Designing a nanobody against a Nocardioides anti-sigma factor antagonist

The surface this nanobody covers on its target, an anti-sigma factor antagonist from Nocardioides, is a patch of helices and neighboring loops bearing hydrophobic, polar and charged side chains.

Target sequence: MYAENDLLDIAVTDHGDQTLVTLRGELDLATQGTFRTQVIDLLVSGSNRLVIDLSELDFLDSTGLGALIGIRRRAHALQGSMTLVCPTHAVMELFSIAGLEKVFDIRPSLDVALDSGVPQA

Starting nanobody: QVQLQESGGGLVQAGGSLRLSCAASGSTLSNYIWGWYRQAPGKLRELVAAINPGDTTIYADSVKGRFTISRDNAKNTVYLQMNSLKAEDTAVYYCNAFEVLEGEAYAYWGQGTQVTVSS

Modelled complex:
Amino acid sequence: MYAENDLLDIAVTDHGDQTLVTLRGELDLATQGTFRTQVIDLLVSGSNRLVIDLSELDFLDSTGLGALIGIRRRAHALQGSMTLVCPTHAVMELFSIAGLEKVFDIRPSLDVALDSGVPQA
Amino acid sequence: QVQLQESGGGLVQAGGSLRLSCAASGSTLSNYIWGWYRQAPGKLRELVAAINPGDTTIYADSVKGRFTISRDNAKNTVYLQMNSLKAEDTAVYYCNAFEVLEGEAYAYWGQGTQVTVSS
């Protein structure tokens, strides 16, 4: 049904001391709770260098934006980071009107975001 | 409890104009970012226009030069003036208002109003 919310798909992949979180679908009121829970669990378990790939996120609204801000705040409190990768044009415009493009660490590709650290065995 | 109510939708001939309104009740939203989104049958919802408390505006490329977002804080209302309407502007138009504070977002959505552009 066109009016039904699509599910948010969250894929988590380890890349050394960085954790890649790939989002597909919609991050909004209906899905932000699942997103928060899963990513907070990562942070609490020690995965505090987050890289969130937004390239396949089809829709982001103000509630989803709040979830991203909350995760960033929590990561920084744990001496970690949150890097956003490849947001769509529509998502970037939402960041801009909300004054968040200067707040978020936004990178154009995974190559730039994932290879900035020192390799660890 | 805050509610957003859109009005002004309807059937219009191509090349015509409509003015959508979205009025908030239950609280003043003067410090919020207001937006209009639309969703056509079989397509994803897309942002059409937004305006922030500082009166900075953004528009989807497909509507630039034809649509104008504005607001009236005294009436707690946002408007979308739609000129030179095209068939591809046919959609349900949704009003949104949101504020982001310290990792929390408070957002309100209207129920939507149909705009149909006929040739």
């Amino acid at each position: 049904m066109y009016a039904e919310n699509d599910l948010l798909d969250i894929a988590v992949t380890d890349h050394g001391d960085q954790t890649l979180v790939t989002l597909r679908g919609e991050l909004d009121l209906a899905t932000q709770g699942t997103f928060r829970t899963q990513v907070i669990d990562l942070l609490v378990s020690g995965s505090n260098r987050l890289v969130i790939d937004l390239s396949e996120l089809d829709f982001l609204d103000s509630t989803g934006l709040g979830a991203l801000i909350g995760i960033r705040r929590r990561a920084h409190a744990l001496q970690g980071s949150m890097t956003l990768v490849c947001p769509t044009h529509a998502v970037m415009e939402l960041f801009s009107i909300a004054g968040l493009e200067k707040v978020f660490d936004i990178r154009p590709s995974l190559d730039v975001a994932l290879d900035s650290g020192v390799p660890q065995a | 409890q805050v509610q957003l109510q859109e009005s002004g939708g309807g059937l219009v001939q191509a090349g015509g104009s409509l003015r959508l309104s979205c009025a908030a009740s239950g609280s003043t939203l003067s410090n919020y970012i207001w937006g209009w989104y639309r969703q056509a049958p079989g397509k994803l919802r897309e942002l059409v226009a937004a305006i922030n408390p500082g009166d900075t505006t953004i528009y989807a490329d497909s509507v630039k030069g034809r649509f104008t977002i504005s607001r009236d804080n005294a009436k707690n209302t946002v408007y979308l003036q739609m000129n030179s309407l095209k068939a591809e502007d046919t959609a349900v138009y949704y009003c949104n208002a949101f504020e982001v504070l310290e990792g929390e977002a408070y957002a309100y959505w209207g129920q939507g109003t149909q705009v149909t552009v006929s040739s």

Every structure and every effect on binding here is computed, not measured. Numbering runs sequentially along each chain, without an antibody scheme. Each step mutates the best design so far and is compared with it.

Step 1. The binder's Gly103, in the CDR3 loop, grazes target Ile69 and Gly70. How does G103F change predicted affinity?

Result: Predicted affinity holds steady, so glycine stays. The ring rests against target Arg73, and binder Trp109 gains a hydrogen bond to target Thr63, without evident benefit.

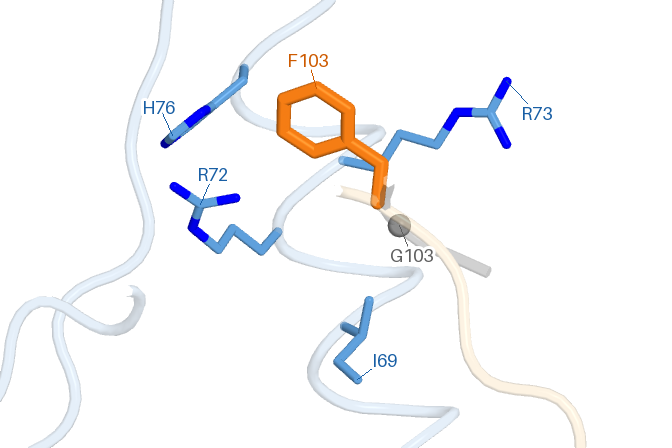
G103F near target Ile69 and Arg73, with the old binder laid onto the new pose, the old side chain gray, the new one orange and target residues blue. Only one of the repeated predictions is pictured each time, with dashes for its possible hydrogen bonds; the discussion ignores those that don't recur across predictions.

Step 2. Binder Ala105, in CDR3, lightly touches target Gly66. Does A105D improve affinity?

Result: No, predicted affinity is far poorer, and alanine stays. The binder cannot be placed reliably, perhaps because a charge is costly to bury against this helix.

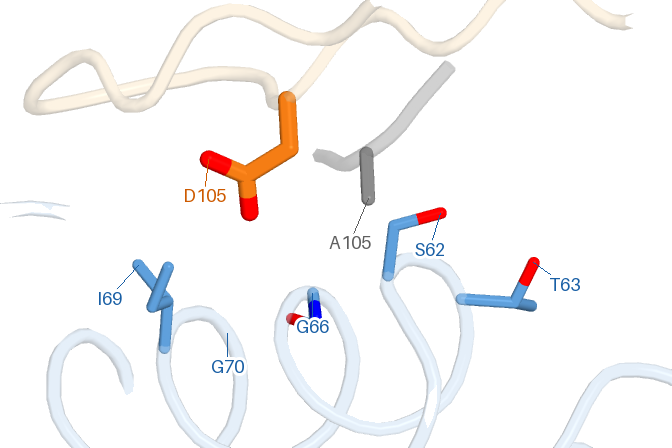
A105D beside target Ser62, Gly66 and Ile69.

Step 3. In CDR3, Phe98 sits against target Ser62, Leu65 and Ala98. Binder Glu102 makes a backbone hydrogen bond to target Arg73, and binder Ala107 grazes target Ser62. What does F98H/E102F/A107S do to the interaction?

Result: It greatly loosens the modelled interaction and is dropped. The pose is uncertain. Polar histidine may suit the hydrophobic patch poorly, but no mutation is tested alone.

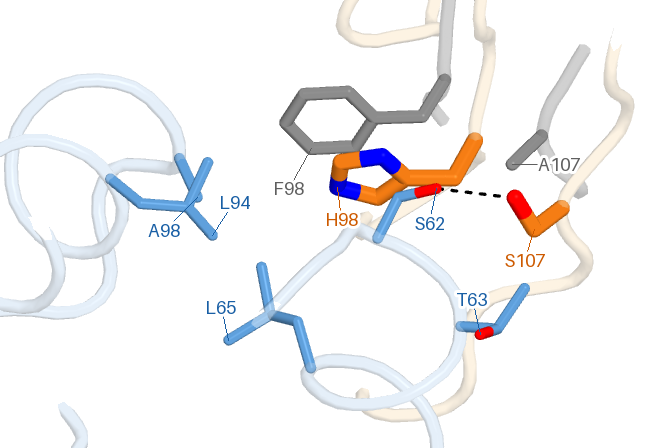
F98H/A107S with target Ser62, Leu65 and Ala98.

Step 4. Binder Tyr59, in CDR2, brushes target Glu93, while binder Phe98 covers the target's Leu65 patch. How does predicted affinity respond to Y59N/F98I?

Result: Predicted affinity falls, and neither mutation is kept. No dependable pose emerges. Isoleucine may fill the ring's space poorly, though Y59N could also contribute.

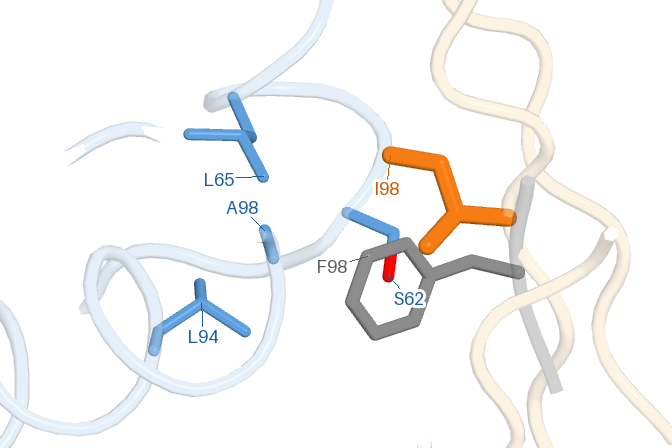
F98I facing target Leu65, Leu94 and Ala98.

Step 5. Binder Asn52, in CDR2, leans on target Ile97 and hydrogen-bonds to its backbone. Binder Gly103 skims target Ile69 and Gly70. Does N52V/G103L give better affinity?

Result: No, computed affinity is much poorer, and the pair is discarded. The placement is doubtful. Since position 103 tolerates phenylalanine, losing asparagine is the likelier cause.

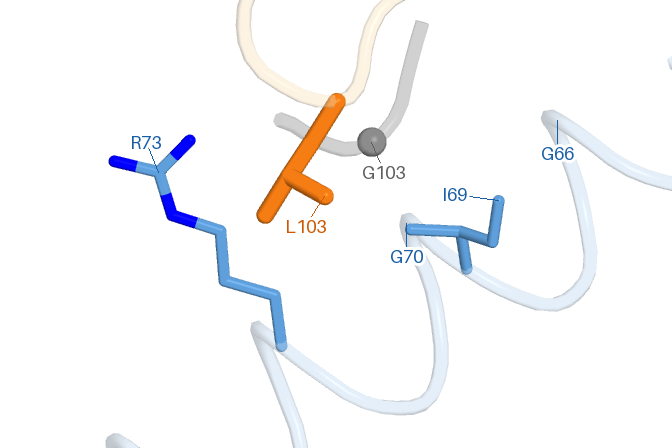
G103L near target Ile69, Gly70 and Arg73, with the variant laid onto the earlier pose.

Step 6. Binder Glu102 has its backbone bond to target Arg73, and binder Ala105 just reaches target Gly66. What does E102G/A105F do to the interaction?

Result: Nothing notable; the predicted interaction holds, and the starting design stays. Binder Gly102 has no stable contact, while Phe105 lies against target Ser62, Gly66 and Ile69. Loss and gain may cancel.

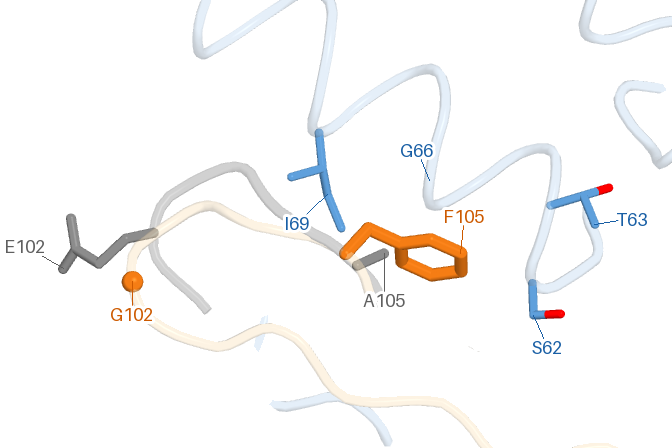
E102G/A105F near target Ser62, Gly66 and Ile69, with the old binder laid onto the new pose.

Step 7. Binder Ile58, in CDR2, contacts target Glu93 and Ile97. How does I58V affect predicted affinity?

Result: Predicted affinity is about unchanged, and isoleucine stays. Valine reaches the same residues, so the extra carbon appears dispensable.

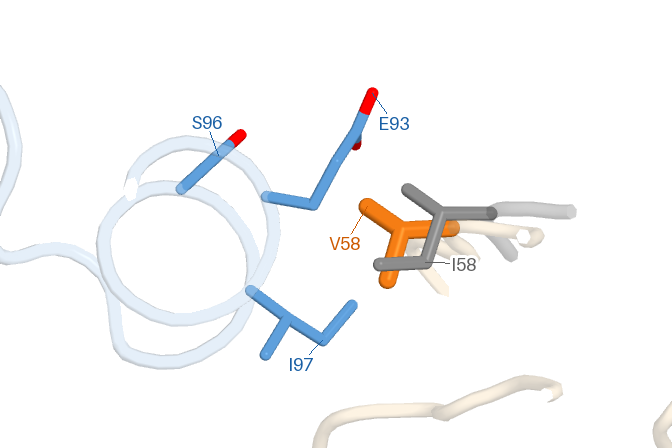
I58V beside target Glu93 and Ile97.

Step 8. Binder Ile58 meets target Glu93 and Ile97, while binder Tyr59 and Ala107 graze target Glu93 and Ser62, respectively. Does I58F/Y59F/A107Y improve affinity?

Result: No, expected affinity is poorer, and the set is dropped. In the binder, Phe58 keeps both partners, Phe59 has no lasting contact, and Tyr107 meets target Thr63. These contacts do not explain the decline.

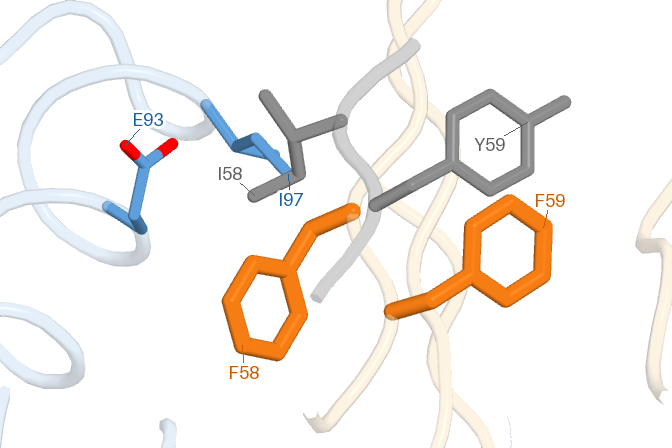
I58F/Y59F with target Glu93 and Ile97.

Step 9. Binder Asn52 and Ile58 flank target Ile97, and binder Phe98 covers target Leu65. What does N52R/I58T/F98W do to the interaction?

Result: The predicted interaction loosens sharply, and none is kept. Arginine and tryptophan may crowd the interface, but without a trustworthy pose that is conjecture.

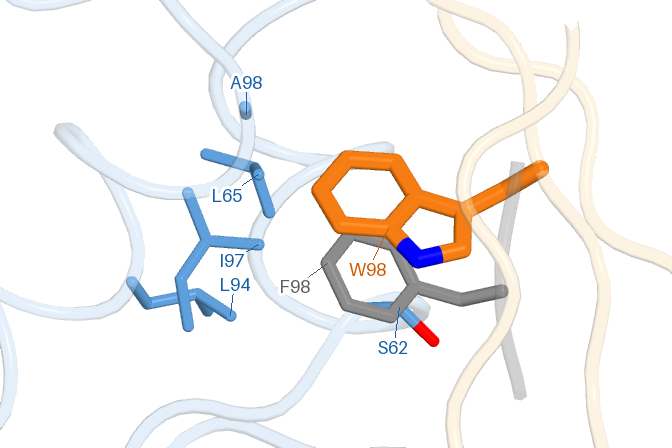
F98W among target Leu65, Leu94 and Ala98.

Step 10. Binder Ile33, in CDR1, and binder Phe98 both touch target Ala98. How does I33Q/F98E change predicted affinity?

Result: Predicted affinity falls steeply, so the starting design stays. The binder finds no convincing position, plausibly because polar and charged groups replace hydrophobic ones facing a largely nonpolar surface.

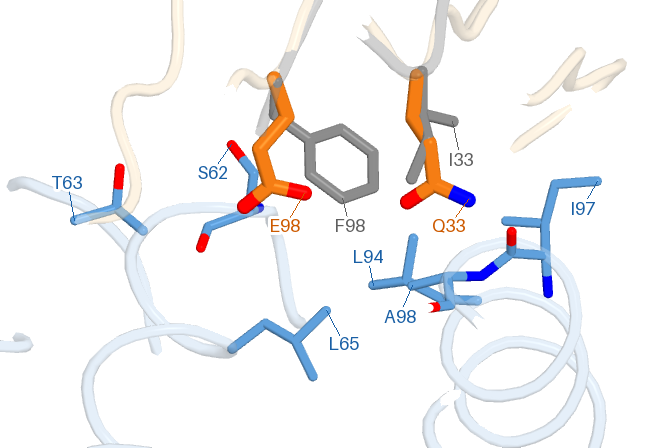
I33Q/F98E near target Leu65, Ile97 and Ala98, with the variant laid onto the earlier pose.

Step 11. Binder Tyr59 and Ala105 make only glancing contact with target Glu93 and Gly66, respectively. Does Y59H/A105V give better affinity?

Result: Yes, predicted affinity is better, making this the best design so far. Binder Val105 nestles against target Ser62 and Gly66, and framework Arg45 gains a salt bridge to target Asp28. Binder His59 has no consistent contact. Valine may fill a gap, though the two mutations are not separated.

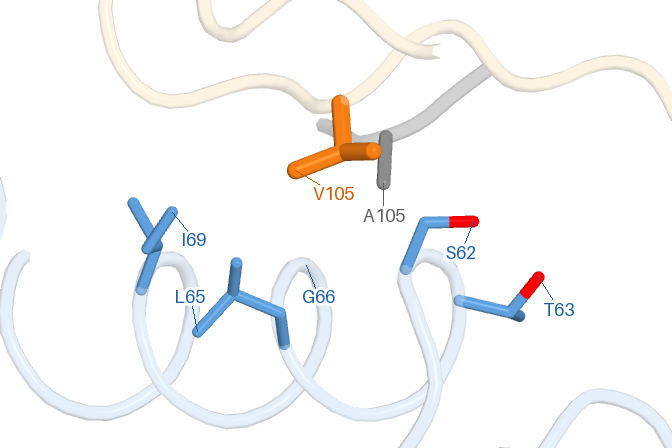
A105V beside target Ser62 and Gly66.

Step 12. Binder Val105 now rests on target Ser62 and Gly66. What does V105M do to the interaction?

Result: It loosens the computed interaction, so valine stays. Methionine keeps both partners, but binder Ala50 and Trp109 lose contact with target Ile97 and Asp61, respectively. The longer, flexible side chain may shift the binder.

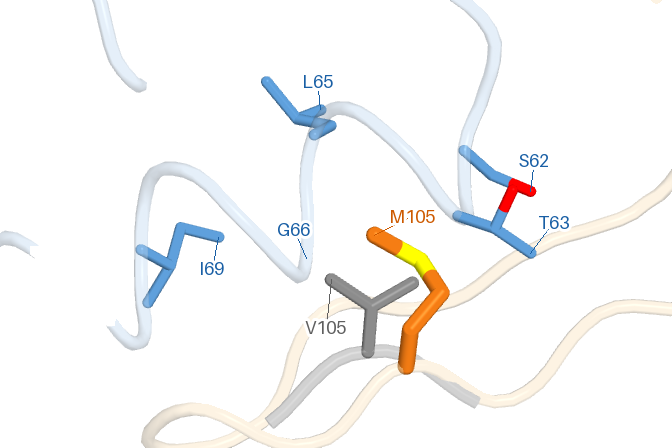
V105M with target Ser62, Gly66 and Ile69.

Step 13. Binder Leu101, in CDR3, has no regular partner on the target. How does L101A affect predicted affinity?

Result: Predicted affinity holds, and leucine stays. Alanine also finds no partner. The salt bridge from binder Arg45 to target Asp28 disappears, suggesting that it matters little.

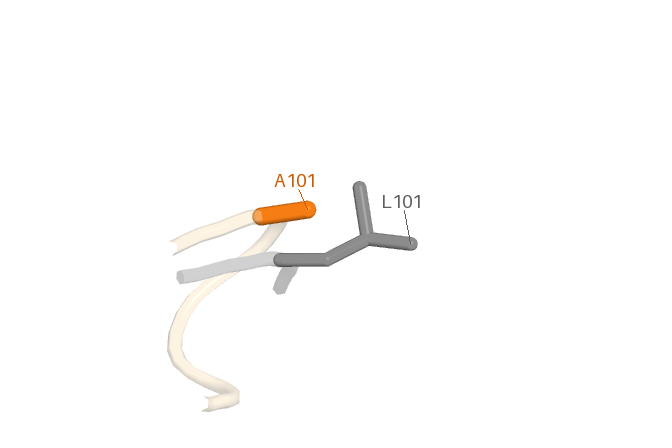
L101A, with no target residue close enough to draw.

Step 14. Binder Ala107 sits at the edge of contact with target Ser62. Does A107D improve affinity?

Result: Yes, predicted affinity is far better, and the mutation is carried forward. Aspartate presses against target Ser62 and hydrogen-bonds to Ser62 and Thr63, including the Thr63 backbone. These residues lie at the start of a helix, where hydroxyls and a free backbone amide probably suit a short, negative side chain.

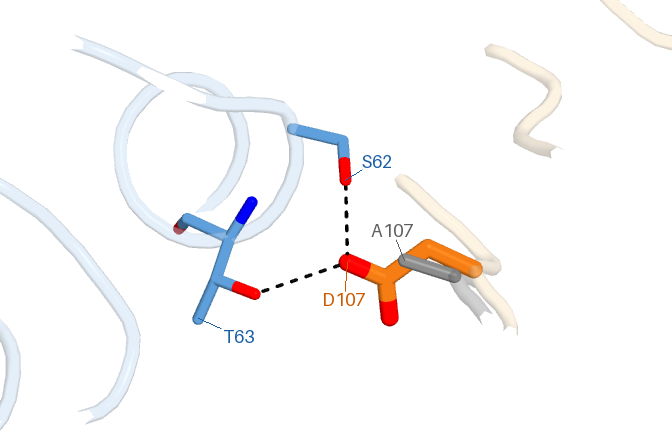
A107D beside target Ser62 and Thr63.

Step 15. Binder Gly103 now makes a backbone hydrogen bond to target Arg73. What does G103M do to the interaction?

Result: The modelled interaction holds, and glycine stays. Methionine exchanges that bond for contact with target Ile69 and Val103, apparently an even trade.

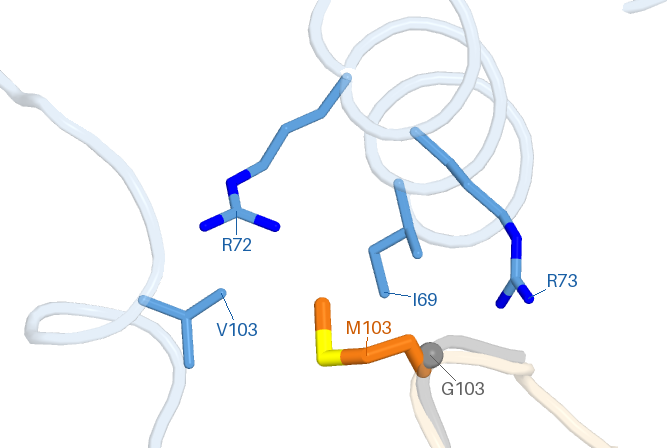
G103M near target Ile69, Arg73 and Val103.

Step 16. In CDR3, Glu99 lacks a stable target contact and Val100 touches target Ile69 and Leu100. Binder Glu102 has its backbone bond to target Arg73. How does E99I/V100I/E102G change predicted affinity?

Result: Predicted affinity rises, and all three join the best design so far. Each position keeps its previous contacts or lack of them, leaving the gain unexplained. Binder Ile100 may pack more fully, or removing negative charge may help.

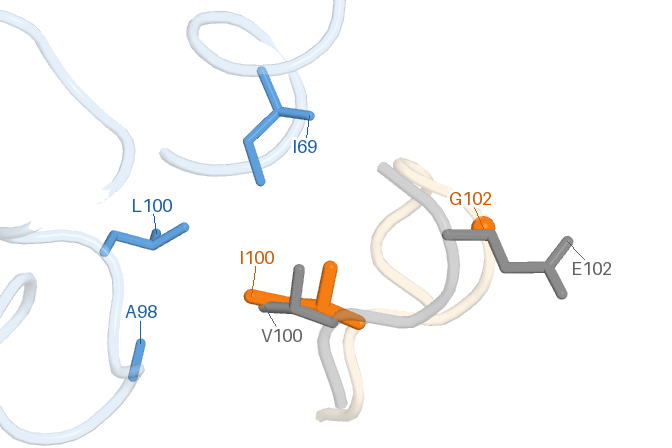
V100I/E102G with target Ile69, Ala98 and Leu100.

Step 17. Binder Ile58 lies against target Glu93 and Ile97, and binder Gly102 has the backbone bond to target Arg73. Does I58V/G102D give better affinity?

Result: No, expected affinity is about equal, and neither is adopted. These contacts persist, probably because valine resembles isoleucine and a backbone bond needs no particular side chain.

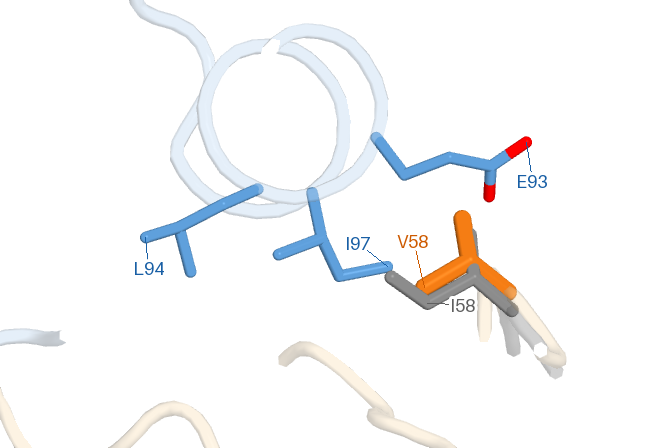
I58V near target Glu93, Leu94 and Ile97.

Step 18. Binder Asn52 still leans on target Ile97. What does N52T do to the interaction?

Result: It loosens the predicted interaction, so asparagine stays. Threonine touches target Ile97, but binder Thr56 no longer does. Asparagine may support the shape of CDR2, which would also fit the losses in steps that put valine or arginine here.

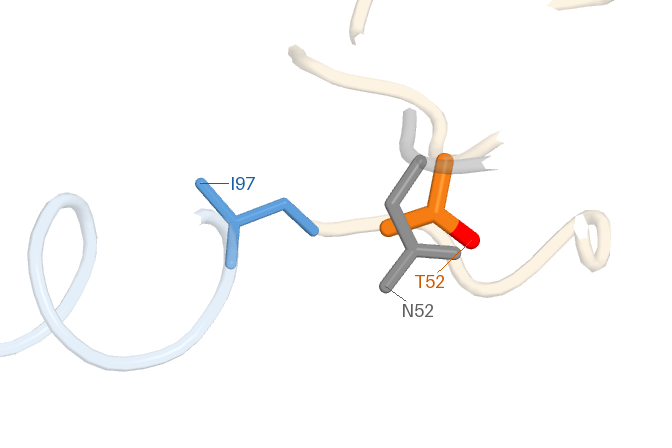
N52T beside target Ile97.

Step 19. Binder Ile58 contacts target Glu93 and Ile97, while binder Gly103 brushes target Ile69 and Arg73. How does predicted affinity respond to I58N/G103Y?

Result: Predicted affinity holds steady, and the pair is not kept. Asparagine touches target Ile97 and hydrogen-bonds to the backbone of target Glu93. Tyrosine lies against target Arg73, which loses its backbone bond with binder Gly102 and its salt bridge with binder Glu104. The new contacts may simply offset those lost.

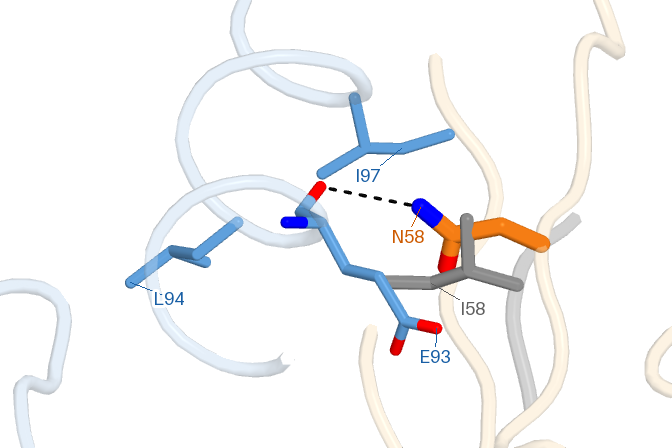
I58N with target Glu93, Leu94 and Ile97.

The best design overall comes from step 16. It carries Y59H/E99I/V100I/E102G/A105V/A107D and is predicted to bind far better than the start, with a confidently modelled interface.

Final nanobody: QVQLQESGGGLVQAGGSLRLSCAASGSTLSNYIWGWYRQAPGKLRELVAAINPGDTTIHADSVKGRFTISRDNAKNTVYLQMNSLKAEDTAVYYCNAFIILGGEVYDYWGQGTQVTVSS

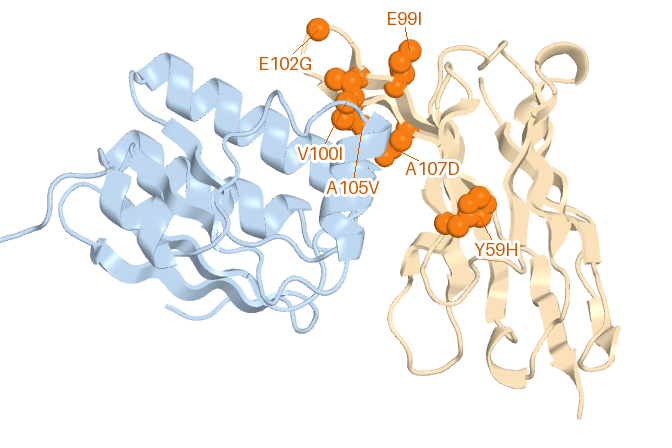
The whole final complex, with the target pale blue, the binder pale orange and side chains that differ from the start as orange spheres.

Against this target, the predictions favor a hydrophobic center with well-placed polar groups beside it. Binder Phe98 covers target Leu65, Leu94 and Ala98, and binder Ile100 meets target Ile69 and Leu100. Binder Ile33 and CDR2 surround target Ile97, with asparagine preferred at position 52. Framework Tyr37, Leu44, Arg45 and Trp109 cover the target's loops. The clearest gain comes from aspartate at binder position 107, bonding to target Ser62 and Thr63, while compact, nonpolar valine appears to suit position 105.

Binder positions 58, 101, 102 and 103 tolerate some variety, and added contacts there need not raise predicted affinity. The predictions argue against aspartate or methionine at 105 and against replacing Asn52. They also favor keeping Phe98, since every variant lacking it fares worse, although each carries other mutations too.